# Tuning a nanobody against an oxidoreductase subunit

The target was subunit E of an NAD(P)H-dependent oxidoreductase from Brevundimonas sp., or possibly one domain of it. The site was a largely hydrophobic patch of helices and neighboring loops, with charged residues nearby.

Target sequence: MGRKDRPIERPGVQADPIYAAAVDRLKATLGIDRGMLLPWLHAVQAEFGYIDDRIVPVVADALNLSRADVHGVVTFYHDFRRQPA

Starting nanobody: QVQLVESGGGLVQAGGSLRLSCAASERISSFAVMGWFRQAPGKEREFVAAILWKFGITDYADSVKGRFTISRDNNKNTISLQMNSLKPEDTAVYYCAAKNDTIGPRDPGYYEHWGQGTQVTVSS

Predicted complex (target, then binder):
Amino acid sequence: MGRKDRPIERPGVQADPIYAAAVDRLKATLGIDRGMLLPWLHAVQAEFGYIDDRIVPVVADALNLSRADVHGVVTFYHDFRRQPA
Amino acid sequence: QVQLVESGGGLVQAGGSLRLSCAASERISSFAVMGWFRQAPGKEREFVAAILWKFGITDYADSVKGRFTISRDNNKNTISLQMNSLKPEDTAVYYCAAKNDTIGPRDPGYYEHWGQGTQVTVSS
């Protein structure tokens, strides 16, 4: 029934299972320190070929960053690709 | 009005070092990106370095990578450009710039605020 305990709930942060699995692996291999954001984004791009907008919320949640923070880094650094080739 | 003021320019021999500073009239933490550009006589203004303020993430033009270091000092409300191993090709007026978003940090057309510039001259 109405069963959410109402912590900080973000409606629509439902990730494709592939992205959720990738993020879980990155937590284990790279850790969740905010200073690891660039290594995380490089790893995402290495695995998927680009940084899909749909993974941004999942990365943000994992690192306790806002979506805007993660997006800002993706758009700042010209090496990151936001579309498939 | 946002004001940016560069300092630290001058004359130096090739192989020497200089450190430029840029002071802002407002908190530099209110900008997303700050950068350094330079313009030699008869050339267009070109990108040198940029810093994404919140994370301290930096980007450099290939011609200066490994020689120049952009940094921030929140206590003094400044950014700096440490320039080592200077070459005559580095001779230019150096400009500090700031922008409110993260898009296009290498393009001078995306920067909203500019300093007046400081001359750097590298003699051979």

All structures and binding effects here came from computation, not experiment. Residues are numbered sequentially along each chain, not by an antibody scheme.

In the starting model, the nanobody surrounded the target's F76 with V33 from CDR1, A50, L52, I57 and D59 from CDR2, and T102 and P105 from CDR3. Each round mutated the baseline, the best design up to that point, and was compared with it.

## Round 1: F55I/D59W/T102D/P105Y

F55I/D59W/T102D/P105Y made predicted binding much weaker. F55 had rested against the target's L37, L65, D69 and V73, while the other mutated residues bordered its F76. Larger rings may have crowded F76, but the variant could not be placed reliably, and no single mutation could be blamed.

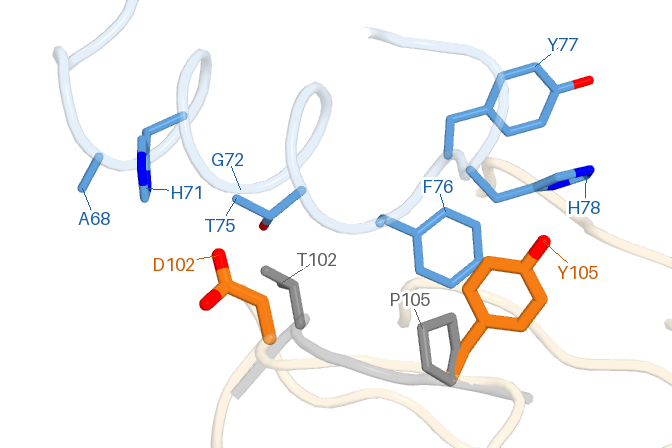
T102D and P105Y overlaid on the baseline pose near target G72, T75 and F76, with old side chains gray, new ones orange and target residues blue. In every panel, a dashed line is a polar contact in that particular model; the text goes by what most predictions agree on, which may be fewer bonds.

## Round 2: K54H/D59S/T102F/R106T

K54H/D59S/T102F/R106T was predicted to be highly damaging. K54 had formed a salt bridge with the target's D69, which a mostly neutral histidine would struggle to keep. Phenylalanine also lacks the hydroxyl of T102, a residue that had hydrogen-bonded to the target's T75 and G72 backbone. With no trustworthy model of the complex, these remained suspicions.

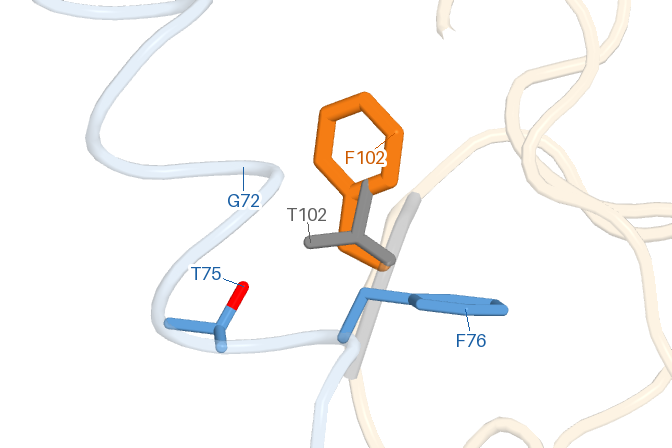
T102F superimposed on the baseline pose, beside target G72, T75 and F76.

## Round 3: N100T

N100T was predicted to be tolerated, with little change either way. Neither residue at this CDR3 position touched the target consistently. The nanobody's R106 gained a hydrogen bond and packing with the target's H78, but without a clear benefit, and the baseline stayed.

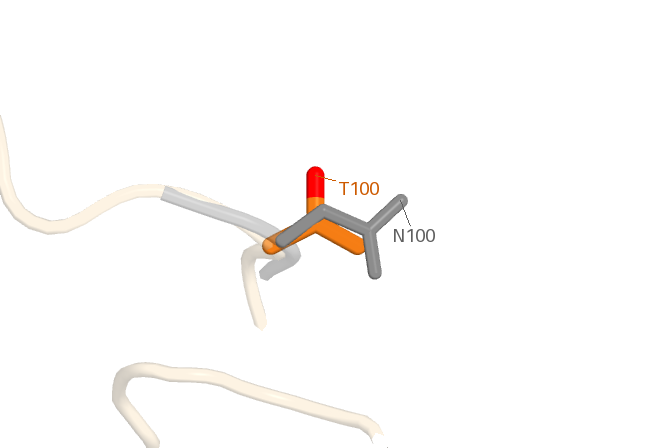
N100T, with no target residue close enough to draw.

## Round 4: F55L

With F55L, predicted binding was about the same. Of the phenylalanine's partners on the target, the smaller leucine kept only D69, and the nanobody's I57 lost touch with target F76. The aromatic ring therefore seemed dispensable, though the mutation was not kept.

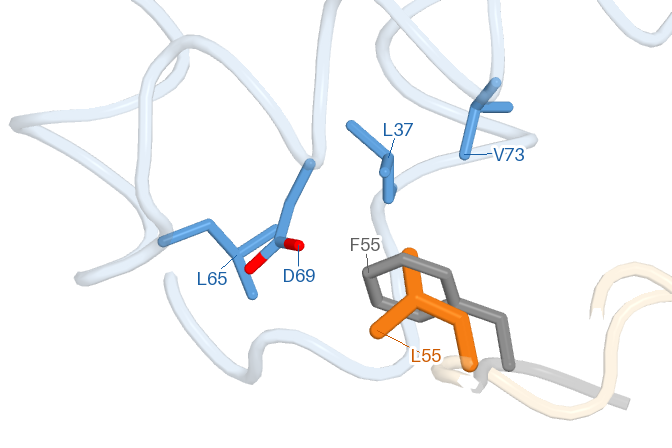
F55L among target L37, L65, D69 and V73.

## Round 5: P105W

P105W alone left predicted binding far weaker. The compact proline had sat against the target's F76, and the variant had no dependable docking position. Tryptophan may have been too large for the space, or CDR3 may have been unsettled by the swap.

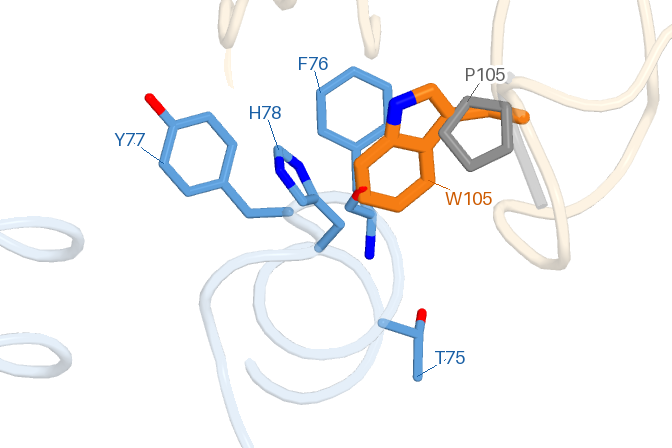
P105W laid onto the baseline pose near target T75, F76, Y77 and H78.

## Round 6: A50G/I51Y/T58I/I103V

A50G/I51Y/T58I/I103V was predicted to be damaging. Glycine removed the methyl group that A50 had set against the target's F76, while the other positions had only grazed the target. Lost packing or a distorted CDR2 could have been responsible, but the binding geometry was too uncertain to tell.

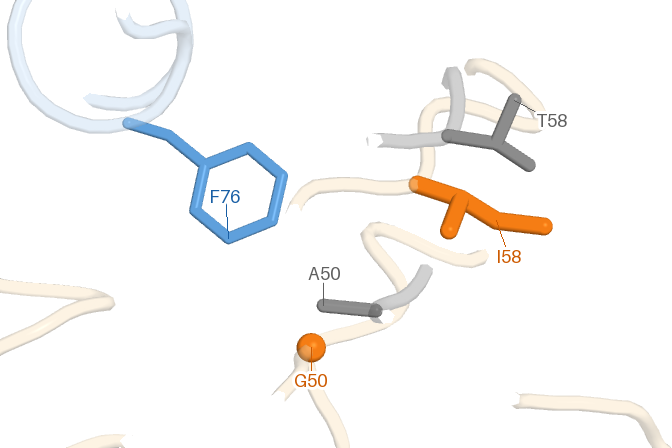
T58I and A50G with target F76.

## Round 7: K54Y

Predicted binding fell sharply with K54Y. The lysine had lain against the target's D69 and paired with its negative charge, which neutral tyrosine cannot do. No convincing complex emerged, but this single mutation suggested that the salt bridge mattered, that a ring fitted poorly here, or both.

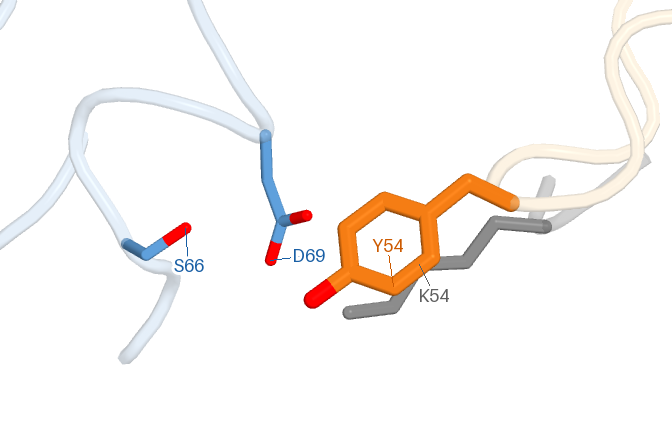
K54Y overlaid on the baseline pose beside target S66 and D69.

## Round 8: L52I/F55I/D59E/R106Y

L52I/F55I/D59E/R106Y gave weaker predicted binding. L52 had nestled against the target's V73 and F76. Isoleucine is similarly hydrophobic but branches closer to the backbone, so it may have fitted differently at positions 52 and 55. The variant's placement was unreliable, and the mutations' effects could not be separated.

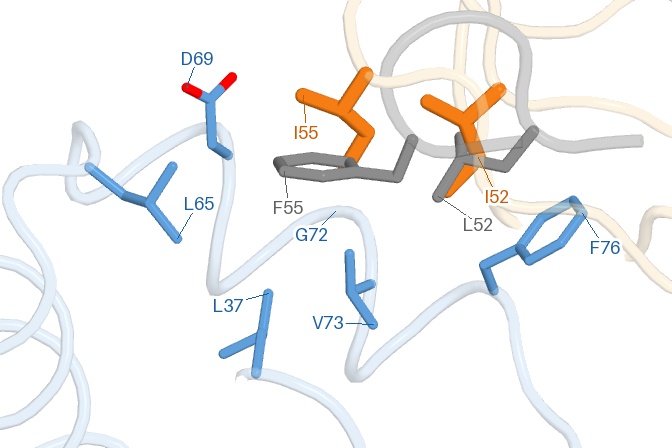
F55I and L52I near target L37, L65, D69, V73 and F76.

## Round 9: I103S

I103S was predicted to be roughly neutral and was not adopted. Serine, like isoleucine, only brushed the target's T75. Elsewhere, the nanobody's R106 gained contact with target H78 while its T102 lost contact with target F76. Position 103 apparently did not need a hydrophobic side chain.

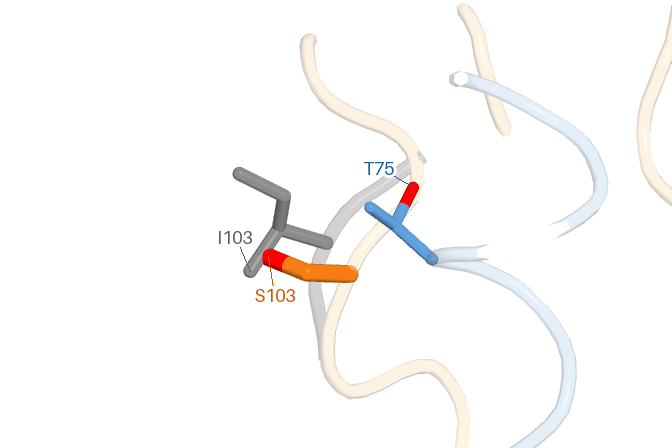
I103S next to target T75.

## Round 10: F55R/T58K/T102H/R106N

For F55R/T58K/T102H/R106N, the prediction was much weaker binding. Arginine brought a charge to where F55 had met the target's leucines and valine, and histidine replaced the small, hydrogen-bonding T102. Either could have hurt, but no reliable arrangement of the two proteins was found.

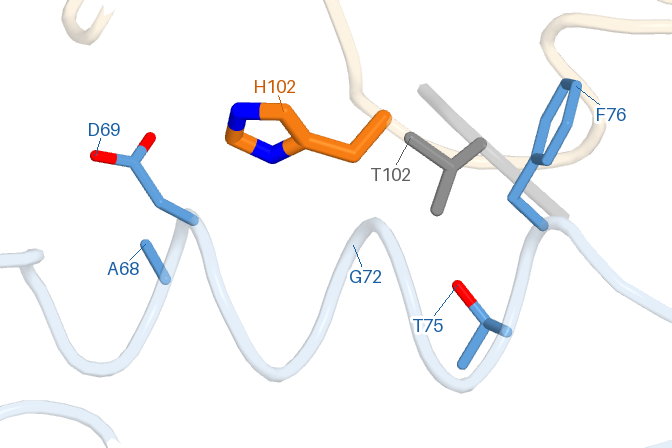
T102H near target D69, G72, T75 and F76.

## Round 11: K54R/T58I/P105N/R106Y

K54R/T58I/P105N/R106Y was predicted to be severely damaging. Arginine preserved the positive charge that had faced the target's D69, while asparagine put a polar group where proline had met its F76. Keeping that charge was evidently not enough in this combination, and without a credible complex the cause stayed open.

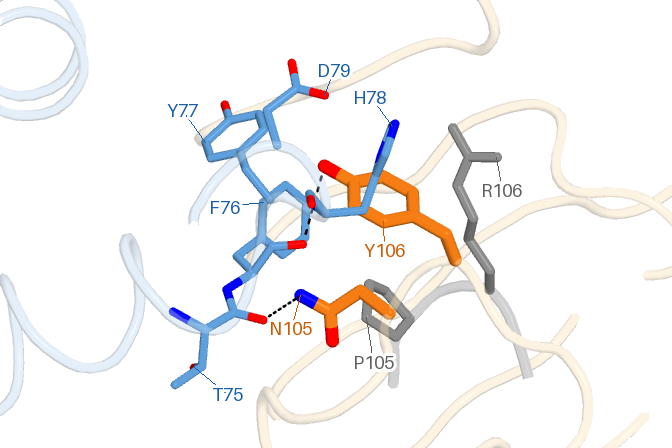
R106Y and P105N near target T75, F76, Y77, H78 and D79.

## Round 12: I57Y

I57Y made predicted binding stronger and became the baseline. Isoleucine had touched the target's L38, V73, F76 and Y77, and tyrosine kept these partners except F76. Its broad ring may have covered this hydrophobic surface better, although the contacts alone did not explain the gain.

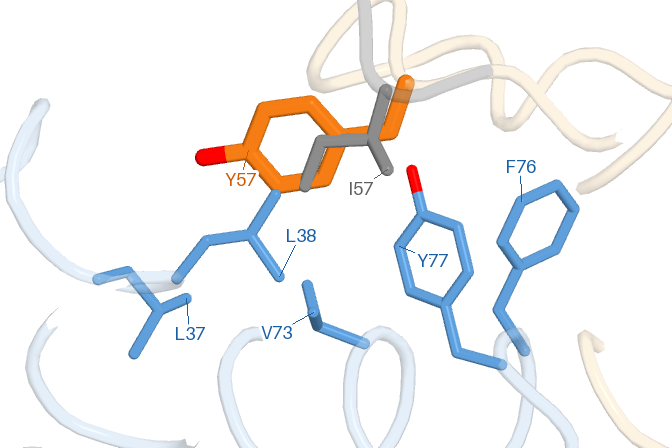
I57Y among target L37, L38, V73, F76 and Y77.

## Round 13: F55M

F55M was predicted to be advantageous and joined I57Y in the baseline. Methionine stayed against the target's L65 and D69 but gave up L37 and V73, and the nanobody's T102 lost its hydrogen bond to the target's G72 backbone. Those losses offered no explanation for the improvement. Perhaps the flexible chain fitted more easily beside Y57 while still reaching target L65, which leucine had missed in the earlier background.

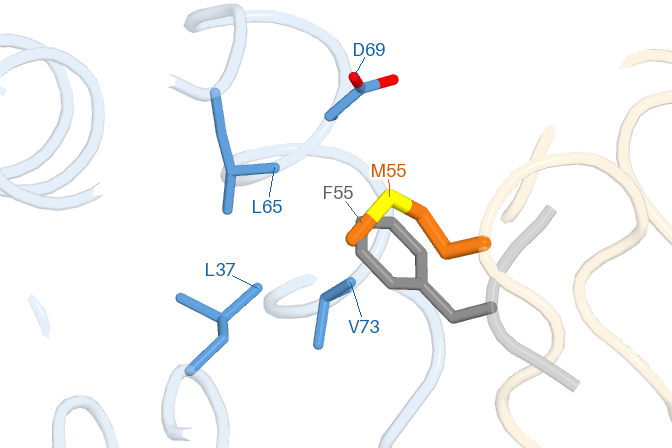
F55M with target L37, L65, D69 and V73.

## Round 14: K54S/Y57A/I103K/P105Y

Predicted binding was far weaker with K54S/Y57A/I103K/P105Y. The set removed the charge facing target D69, stripped away the ring that now lay against target L37, L38, V73 and Y77, and added bulk beside target F76. It also put a lysine where I103 had come to rest on target T75. Any of these could have contributed, and the variant could not be docked convincingly.

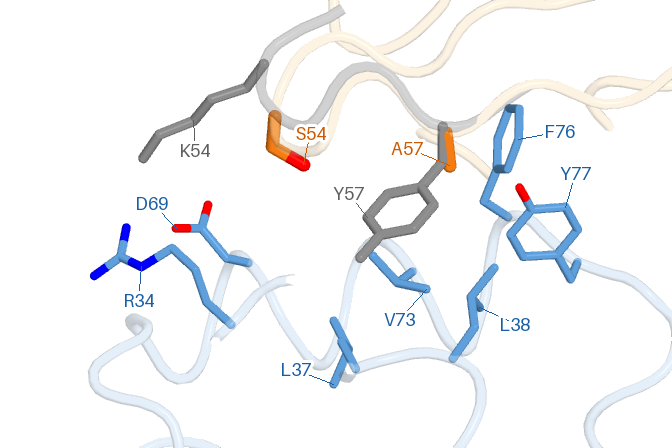
Y57A and K54S superimposed on the baseline pose near target L37, L38, D69, V73 and Y77.

## Round 15: W53I/I103E/G104N/P105V

W53I/I103E/G104N/P105V gave stronger predicted binding, and the whole set entered the baseline. E103 kept the contact with the target's T75 and added a salt bridge to its R82. V105 took over proline's place against target F76, which the nanobody's T102 also touched again. Neither I53 nor N104 made a lasting contact. The new charge pair was a plausible contributor, but no mutation was tested alone.

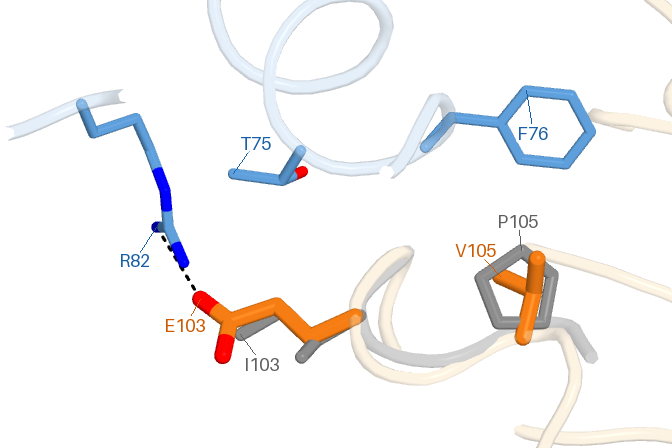
I103E and P105V with target T75, F76 and R82.

## Round 16: T102H

T102H was predicted to be damaging, so the baseline stayed. Histidine still touched the target's G72 and lay against T75, but lost threonine's hydrogen bond to T75 and its contact with F76. A small hydroxyl-bearing side chain seemed to suit this spot, consistent with the poor showing of every combination that had replaced it.

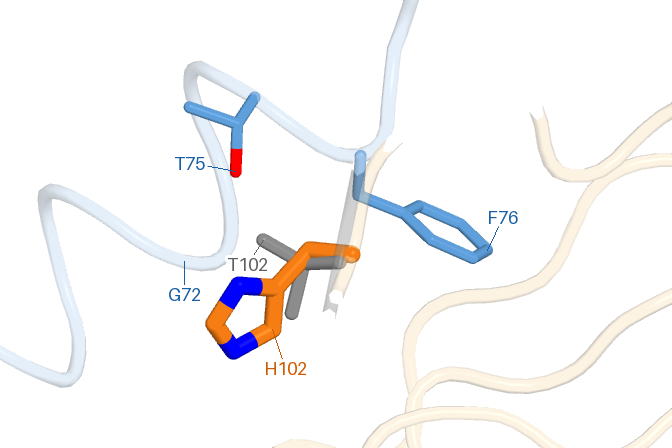
T102H beside target G72, T75 and F76.

## What this target wants

The best design came from round 15 and carried W53I/F55M/I57Y/I103E/G104N/P105V. Its predicted binding was much stronger than the starting nanobody's, though confidence in the modelled interface was only moderate.

Final nanobody: QVQLVESGGGLVQAGGSLRLSCAASERISSFAVMGWFRQAPGKEREFVAAILIKMGYTDYADSVKGRFTISRDNNKNTISLQMNSLKPEDTAVYYCAAKNDTENVRDPGYYEHWGQGTQVTVSS

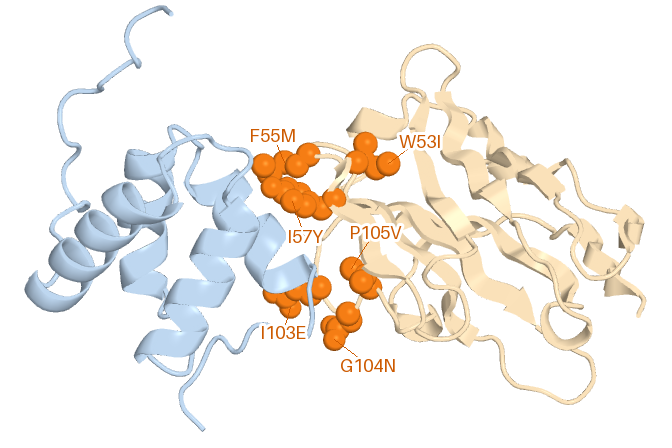
The final complex, with the target pale blue, the nanobody pale orange and the mutated side chains as orange spheres.

The predictions favored enclosing the target's F76 with mostly small or medium side chains: the nanobody's V33, A50, L52, D59, T102 and V105. In CDR2, they favored tyrosine at 57, which in the final model covered target L38, V73, F76 and Y77, and flexible methionine at 55 against target L65 and D69. The backbone of the nanobody's T58 added a hydrogen bond to target Y77.

Around that core, the preferred design paired K54 with the target's D69, E103 with its R82, and the hydroxyl of T102 with its T75, although E103 was only ever tested as part of a set.

The clearest things to avoid were large rings at nanobody positions 54, 102 and 105, where tyrosine, histidine and tryptophan, respectively, each weakened predicted binding on their own.